# Substitutions in a minibinder against a bacterial DNA polymerase beta domain

The target is a DNA polymerase beta domain region from a bacterial protein. Its binding site combines a beta strand with a nearby loop.

Target sequence: MLHEKLLGSVKILSVDYDALINKLKEISFFIKEKNSKVIKIMLFGSFARGDYTPESDVDIMIIVKNSEKPFLFRADEFLDYFKEVPFDVNIIVYTKDEIEKMEKDNNIFIKEVLSYAVELG

Starting 68-residue minibinder: NPPRRIWVEVLFSLPSGNKVMVLREFDASASDEEMVAEARRIVRGMVGPGELARAPVRVRRLRRRRAQ

Backbone model:
Amino acid sequence: MLHEKLLGSVKILSVDYDALINKLKEISFFIKEKNSKVIKIMLFGSFARGDYTPESDVDIMIIVKNSEKPFLFRADEFLDYFKEVPFDVNIIVYTKDEIEKMEKDNNIFIKEVLSYAVELG
Amino acid sequence: NPPRRIWVEVLFSLPSGNKVMVLREFDASASDEEMVAEARRIVRGMVGPGELARAPVRVRRLRRRRAQ
Repeated sequence: MLHEKLLGSVKILSVDYDALINKLKEISFFIKEKNSKVIKIMLFGSFARGDYTPESDVDIMIIVKNSEKPFLFRADEFLDYFKEVPFDVNIIVYTKDEIEKMEKDNNIFIKEVLSYAVELG
Repeated sequence: NPPRRIWVEVLFSLPSGNKVMVLREFDASASDEEMVAEARRIVRGMVGPGELARAPVRVRRLRRRRAQ
């Protein structure tokens, strides 16, 4: 995943990409087991595009059947599942209907994300 | 201004798919080639010499000290 070594004032950071992806898939499987409303979990952003650095955030999109929560509060229930991930994790949660509407409306963000996102579960 | 030091990220993309970044201060007048050579020396014991020699490299000069 992420390893840090300090040699005096020099910091060395290394990313084991395969280990990170395997961990994210494991977490995604567990989330879906515990939350029947979850349809799909995807990785997007720099780790999905391949232009990540050791300082990059992990960007996660979760698609759910429905949600009774306001958009800005939906991610809170999923954050703790990622506590062992040694990167900052950003989670965005959409309902299936929201994704379908955004696609129908040619939303630029959703179209771009869906063109390269990596399905984790 | 007199010679000053800047923070620099030197990122190696290894053939294994892994990425290794060296974050350190360099003289602001140092060339990319000098920074890369020093960064290679620093990580030499952590990565195989053949793998390191062929790794694509990216240098990024930071305008201010990174908080870590």

The binder's second strand pairs with the target strand through backbone hydrogen bonds to target Lys11, Leu13 and Val15, and also reaches the target loop, Gly50 to Glu55. The binder's first helix covers target Val10 and Ile12. Every structure and every effect on binding here comes from computation, not experiment.

Each mutant is built from and compared with the running best, initially the starting design.

## V43F and R66Y

Q: Do V43F and R66Y weaken or strengthen predicted binding?

A: They weaken it and are dropped. Binder Val43, in the first helix, rests against target Ile12, and binder loop residue Arg66 against target Glu55. The mutant cannot be placed reliably, so crowding by phenylalanine and loss of a helpful positive charge are only possible explanations.

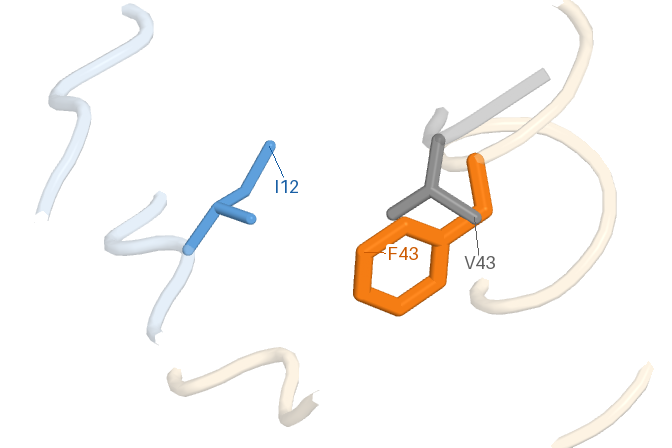
V43F beside target Ile12, with the old side chain gray, the new one orange and target residues blue. Each close-up shows one of several predicted models, with close polar atoms joined by dashes; a bond that most other predictions lack is treated as absent in the text.

## E9F and L11R

Q: How do E9F and L11R affect computed affinity?

A: It decreases, and neither is kept. Glu9 and Leu11, on the binder's first strand, graze the target loop between Tyr52 and Glu55. Larger side chains may fit poorly there, but the new contacts are uncertain.

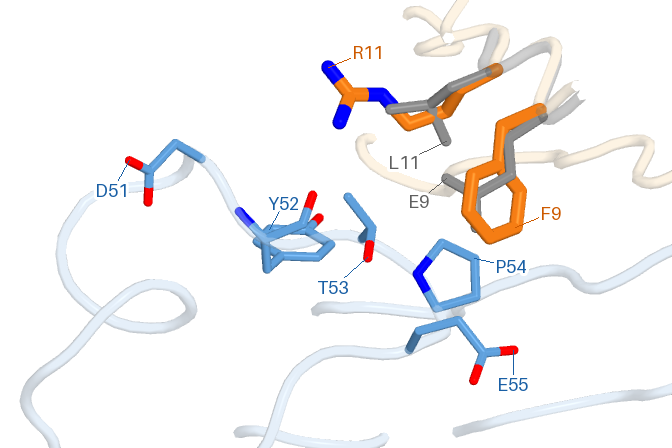
E9F and L11R overlaid on the earlier design's pose, with target Asp51 to Glu55.

## W7Y and V43W

Q: What happens to affinity when W7Y and V43W are introduced?

A: Predicted affinity falls, so the starting design stays. Trp7, on the binder's first strand, only brushes target Ser9. Tryptophan at binder position 43 may be too bulky beside target Ile12, although there is no dependable pose and neither substitution is isolated.

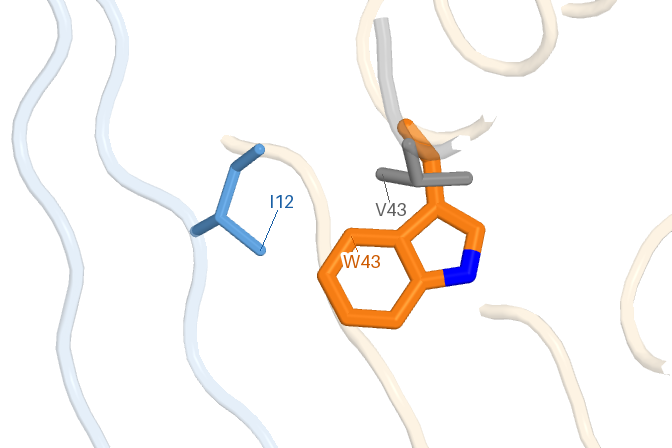
V43W beside target Ile12.

## L23F

Q: Would L23F hurt the binder's grip?

A: No, binding is expected to hold about steady, and leucine stays. Leu23, on the binder's second strand, meets target Lys11 through both backbone pairing and packing. Phenylalanine offers the same backbone groups, but its placement is unresolved.

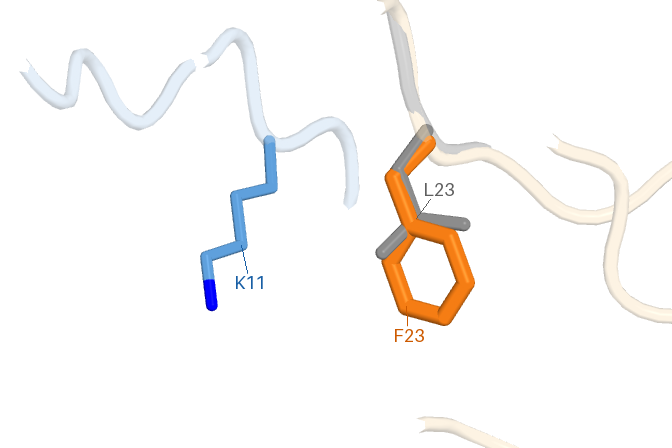
L23F beside target Lys11.

## K19A and R66P

Q: Weaker or stronger: the binder with K19A and R66P?

A: Neither, by prediction, and the pair is not kept. On the binder's second strand, Ala19 preserves backbone pairing with target Val15 but gives up lysine's hydrogen bonds to target Gly50 and Tyr52 and its packing against that tyrosine. Binder Asn18 leaves target Val15, and binder Pro66 lacks arginine's contact with target Glu55. A new salt bridge from binder Arg60 to that glutamate may offset these losses.

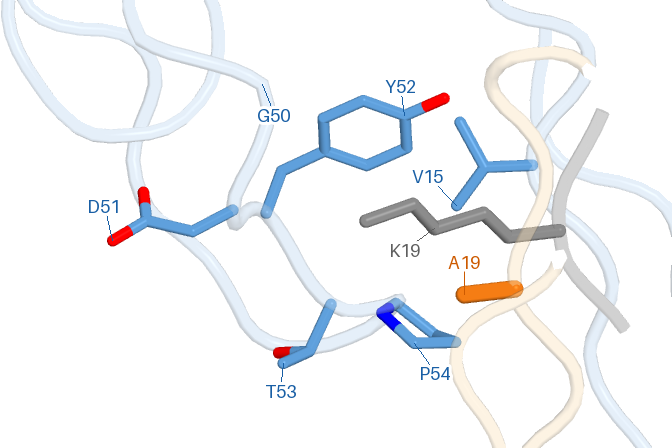
K19A with target Val15 and Gly50 to Pro54.

## K19E, V20I, M21V and R66E

Q: Is the mutant with K19E, V20I, M21V and R66E predicted to bind more strongly?

A: No, it appears weaker in the model and is discarded. Glutamates replacing binder Lys19 and Arg66 may be repelled by the acidic target loop. On the binder's second strand, Val20 makes only light contact, but shortening Met21 could sacrifice packing against target Leu13, Pro54 and Glu55. No trustworthy structure is available to separate these ideas.

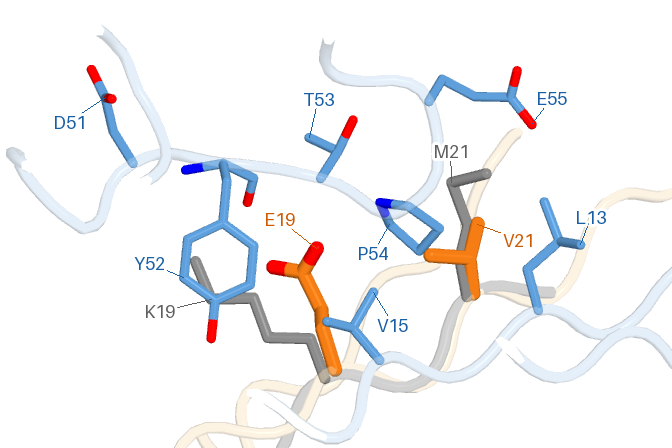
K19E and M21V overlaid on the earlier design's pose, with target Leu13, Val15 and Asp51 to Glu55.

## V43L

Q: Does V43L weaken or strengthen predicted binding?

A: It strengthens it, and this mutant becomes the running best. Binder position 43 lies against target Ile12 both before and after. Leucine's extra carbon plausibly makes this hydrophobic contact snugger without the bulk of the aromatic rings tried earlier.

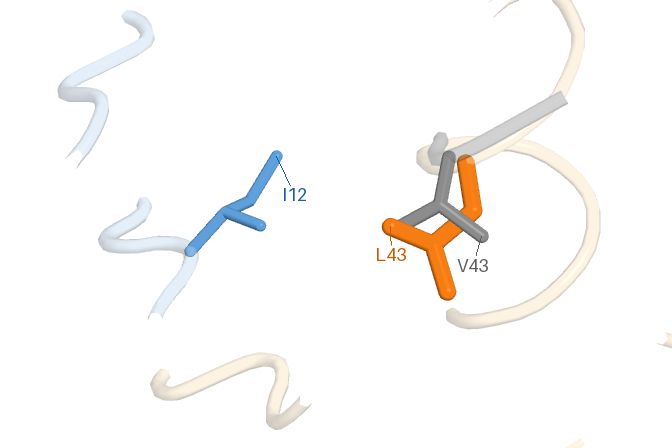
V43L beside target Ile12.

## R24K and I42F

Q: What effect do R24K and I42F have on computed affinity?

A: None is discernible, so neither is carried forward. Lys24, on the binder's second strand, leans on target Val10 as arginine does. In the binder's first helix, Ile42 covers target Val10 and Ile12, whereas Phe42 retains only the valine contact.

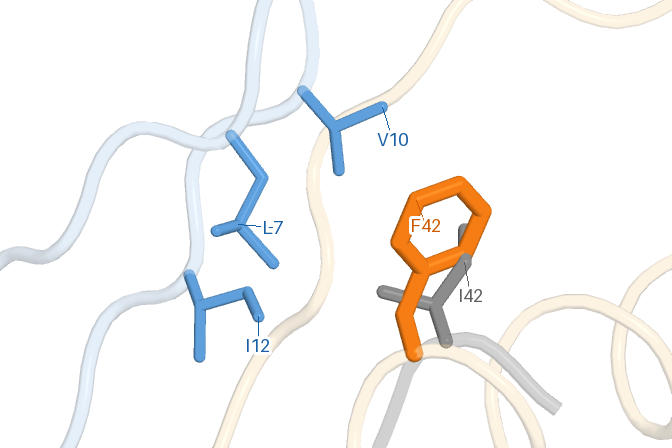
I42F with target Leu7, Val10 and Ile12.

## L23F on the V43L background

Q: What happens to affinity when L23F joins V43L?

A: Predicted affinity holds steady, and the running best is unchanged. Binder Phe23 reproduces leucine's backbone hydrogen bond and packing with target Lys11, so the ring seems to add nothing.

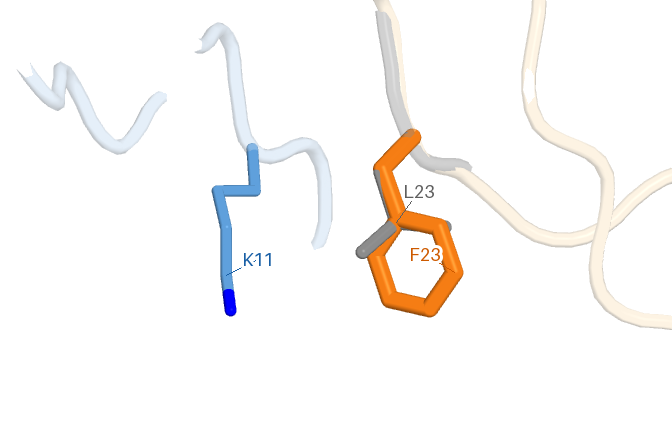
L23F next to target Lys11.

## L11F and K19A

Q: Would L11F with K19A hurt the binder's grip?

A: Yes, the pair is predicted to weaken binding and is set aside. In the running best, binder Leu11 nestles against target Thr53 and Pro54, while binder Lys19 bonds to the same loop's backbone. A rigid ring at binder position 11 might crowd this loop, though the mutant's arrangement is uncertain.

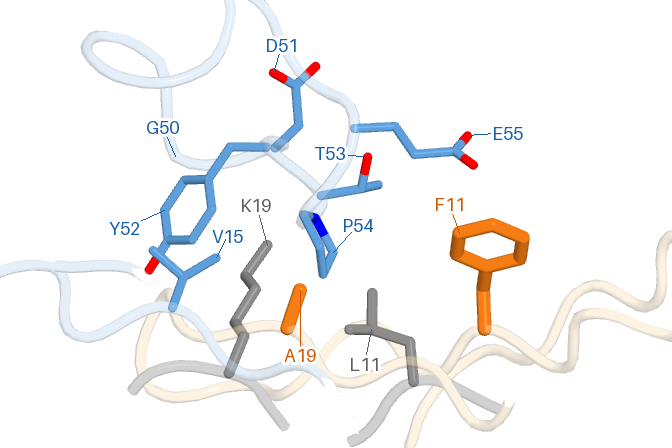
L11F and K19A with target Val15 and Gly50 to Glu55.

## K19A

Q: Weaker or stronger: the binder with K19A alone?

A: Stronger, by prediction, and K19A is kept. This points to L11F as the liability in the previous mutant. Binder Ala19 loses lysine's bonds to the target loop backbone, but still pairs with target Val15 and touches target Tyr52, to which its own backbone now hydrogen-bonds.

Binder Asn18 gains a bond to the backbone of target Tyr17, and binder Arg58 to those of target Asp51 and Tyr52, while binder Met46 leaves target Lys5. The small side chain may let the loop settle closer.

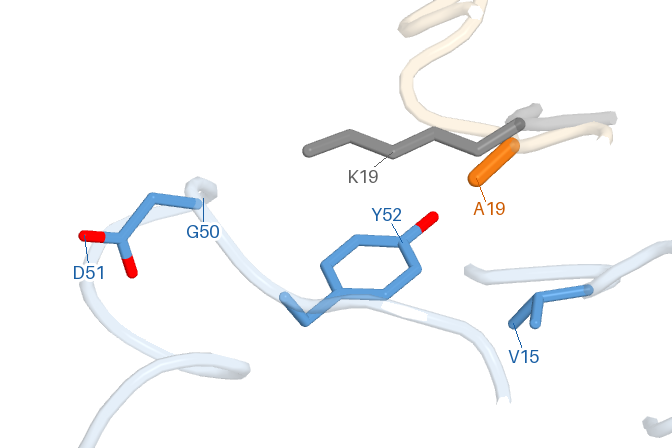
K19A with target Val15, Gly50, Asp51 and Tyr52.

## L23F on the K19A and V43L background

Q: Is the L23F mutant now predicted to bind more strongly?

A: No, it is predicted to bind far more weakly and is dropped. Binder Leu23 pairs with target Lys11, but the mutant yields no reliable complex, so contacts cannot explain why this background responds differently.

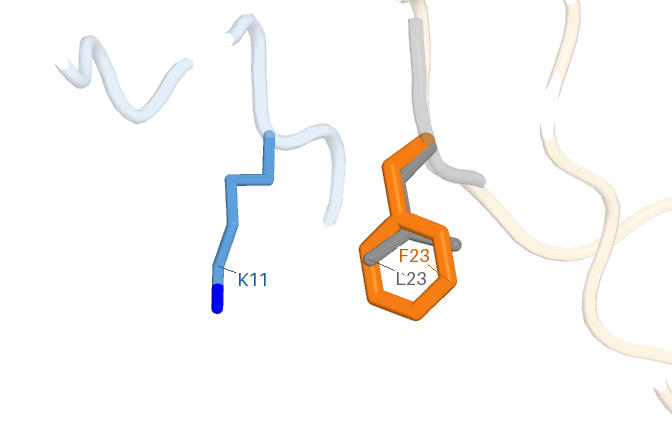
L23F overlaid on the earlier design's pose, beside target Lys11.

## S13R and R24K

Q: Do S13R and R24K weaken or strengthen modelled binding?

A: They strengthen it, and both enter the running best. Ser13, on the binder's first strand, has no lasting target contact. Arginine there reaches target Asp51 and hydrogen-bonds to its backbone and that of target Tyr52, taking over from binder Arg58. Binder Lys24 maintains the contact with target Val10.

A long, positive hydrogen-bond donor suits an acidic loop, making S13R the likelier contributor, but it is not tested alone.

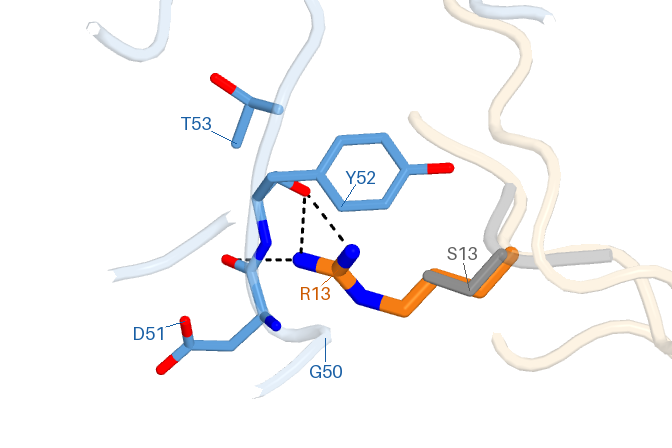
S13R with target Gly50 to Thr53.

## R63A

Q: How does R63A affect computed affinity?

A: It has no discernible effect and is not kept. Neither arginine nor alanine at this binder loop position engages the target consistently, which fits the result.

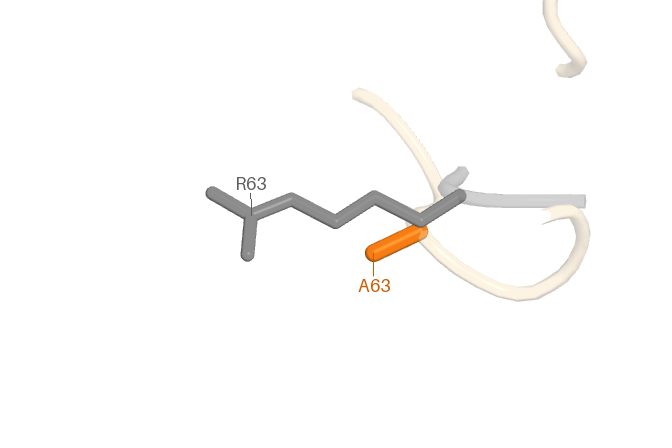
R63A, with no target residue near enough to be drawn.

## L23F after S13R and R24K

Q: What happens to affinity when L23F is introduced into this running best?

A: Predicted affinity falls sharply, so leucine remains. Binder Phe23 keeps leucine's contacts with target Lys11, yet binder Ala19 loses its backbone hydrogen bond to target Tyr52. The ring may shift the paired strand in this background.

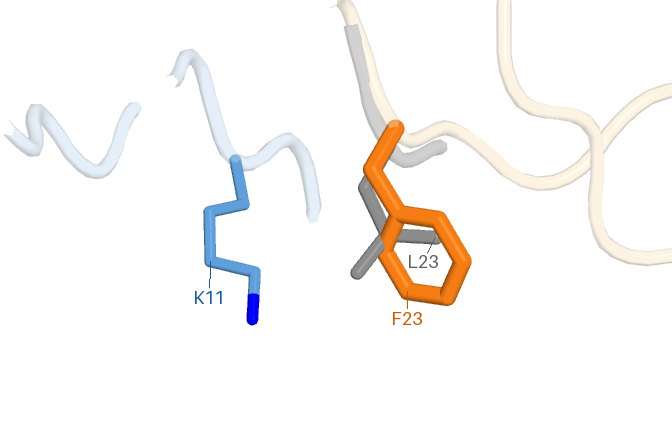
L23F with target Lys11.

## E9N

Q: Would E9N hurt the binder's grip?

A: Yes, it is expected to weaken binding greatly and is discarded. Binder Glu9 sits near the like charge of target Glu55, so a neutral replacement looks attractive. However, asparagine only skims that glutamate, and the backbone bond from binder Ala19 to target Tyr52 disappears. That loss may outweigh any relief from repulsion.

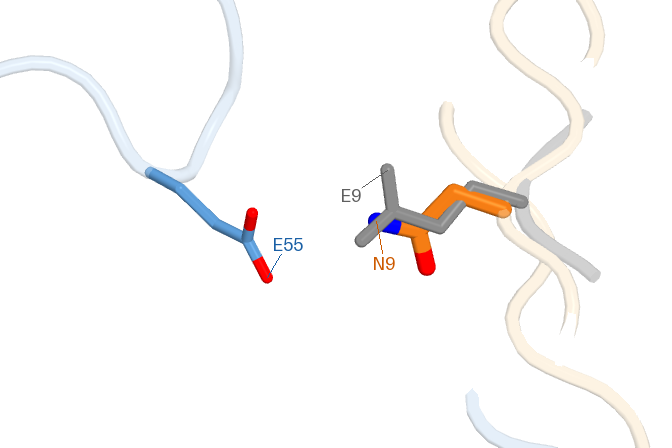
E9N beside target Glu55.

## S16N, L23F, E51Q and P56R

Q: Weaker or stronger: the binder with S16N, L23F, E51Q and P56R?

A: Stronger, as computed, and all four are carried forward. Binder positions 16 (loop), 51 (second helix) and 56 (third strand) have no persistent target contact before or after. Binder Phe23 meets target Lys11 as leucine does, and binder Met21 loses its packing against target Leu13.

These contacts do not explain the gain. Added positive charge or altered binder shape might contribute, but no single substitution can be credited.

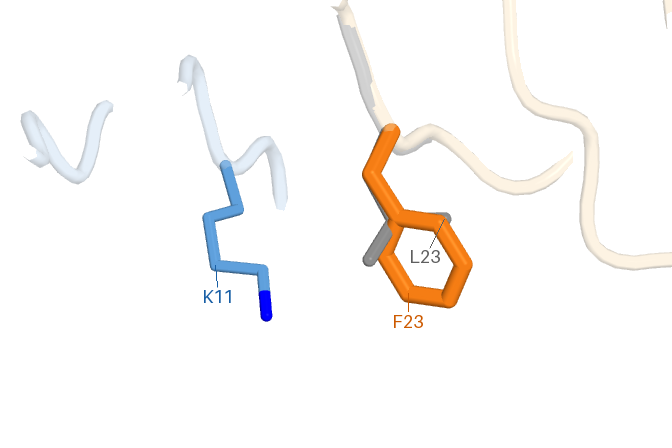
L23F alongside target Lys11.

## V20Y

Q: Is the V20Y mutant predicted to bind more strongly?

A: No, it appears far weaker in the model and is rejected. Binder Val20 lightly brushes target Ile12, Leu13 and Ser14. Tyrosine makes fuller contact with that serine, but hydrogen bonds from binder Arg13 to target Asp51 and from binder Ala19 to target Tyr52 are lost. Its bulk may lever the binder away from the loop.

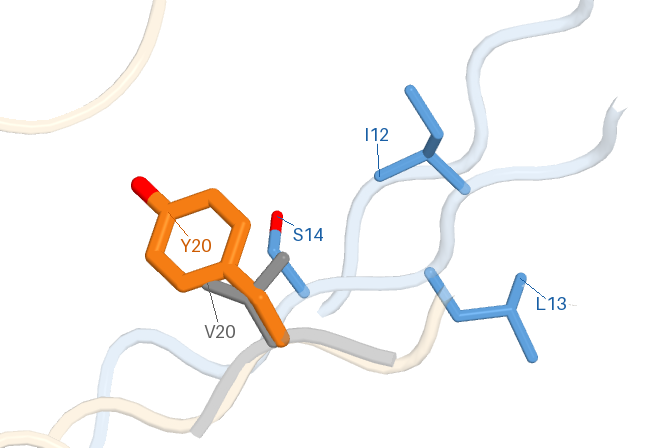
V20Y with target Ile12, Leu13 and Ser14.

## S13R, S16N, K19A, L23F, R24K, V43L, E51Q and P56R together

The overall best design carries these eight substitutions. It is predicted to bind far better than the starting design, and its interface is modelled with confidence.

Final sequence: NPPRRIWVEVLFRLPNGNAVMVFKEFDASASDEEMVAEARRILRGMVGPGQLARARVRVRRLRRRRAQ

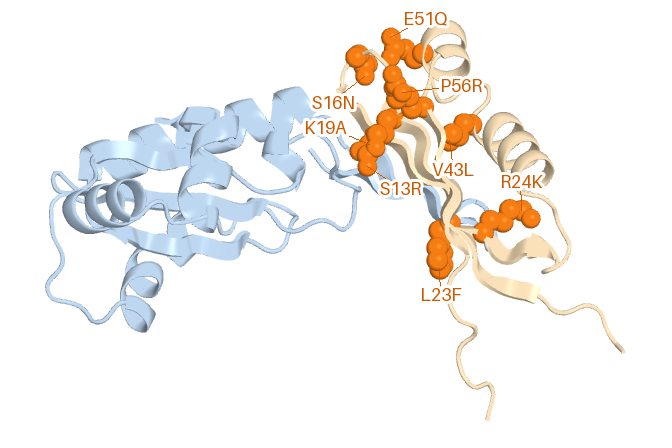
The final complex, with the target pale blue, the binder pale orange and side chains that differ from the start as orange spheres.

The predictions favor a binder strand whose positions 19, 21 and 23 pair backbone to backbone with target Val15, Leu13 and Lys11. Beside it, binder Ile42, Leu43 and Met46 cover the hydrophobic patch at target Val10 and Ile12, with leucine preferred to valine at 43. Either lysine or arginine at binder position 24 can rest on target Val10.

At the target loop, the favored binder has a small alanine at 19, methionine at 21 against target Pro54, and an arginine, here at 13, bonding to the backbone of target Asp51 and Tyr52. The backbones of binder Gly17 and Ala19 also bond to that tyrosine, and losing the Ala19 bond accompanies several large predicted drops.

The predictions argue against aromatic rings at binder positions 11 and 20 and against asparagine at 9. Rings at 43 and glutamates at 19 and 66 are suspect, though seen only in combinations. Phenylalanine at binder position 23 depends on its background and never improves predicted binding on its own.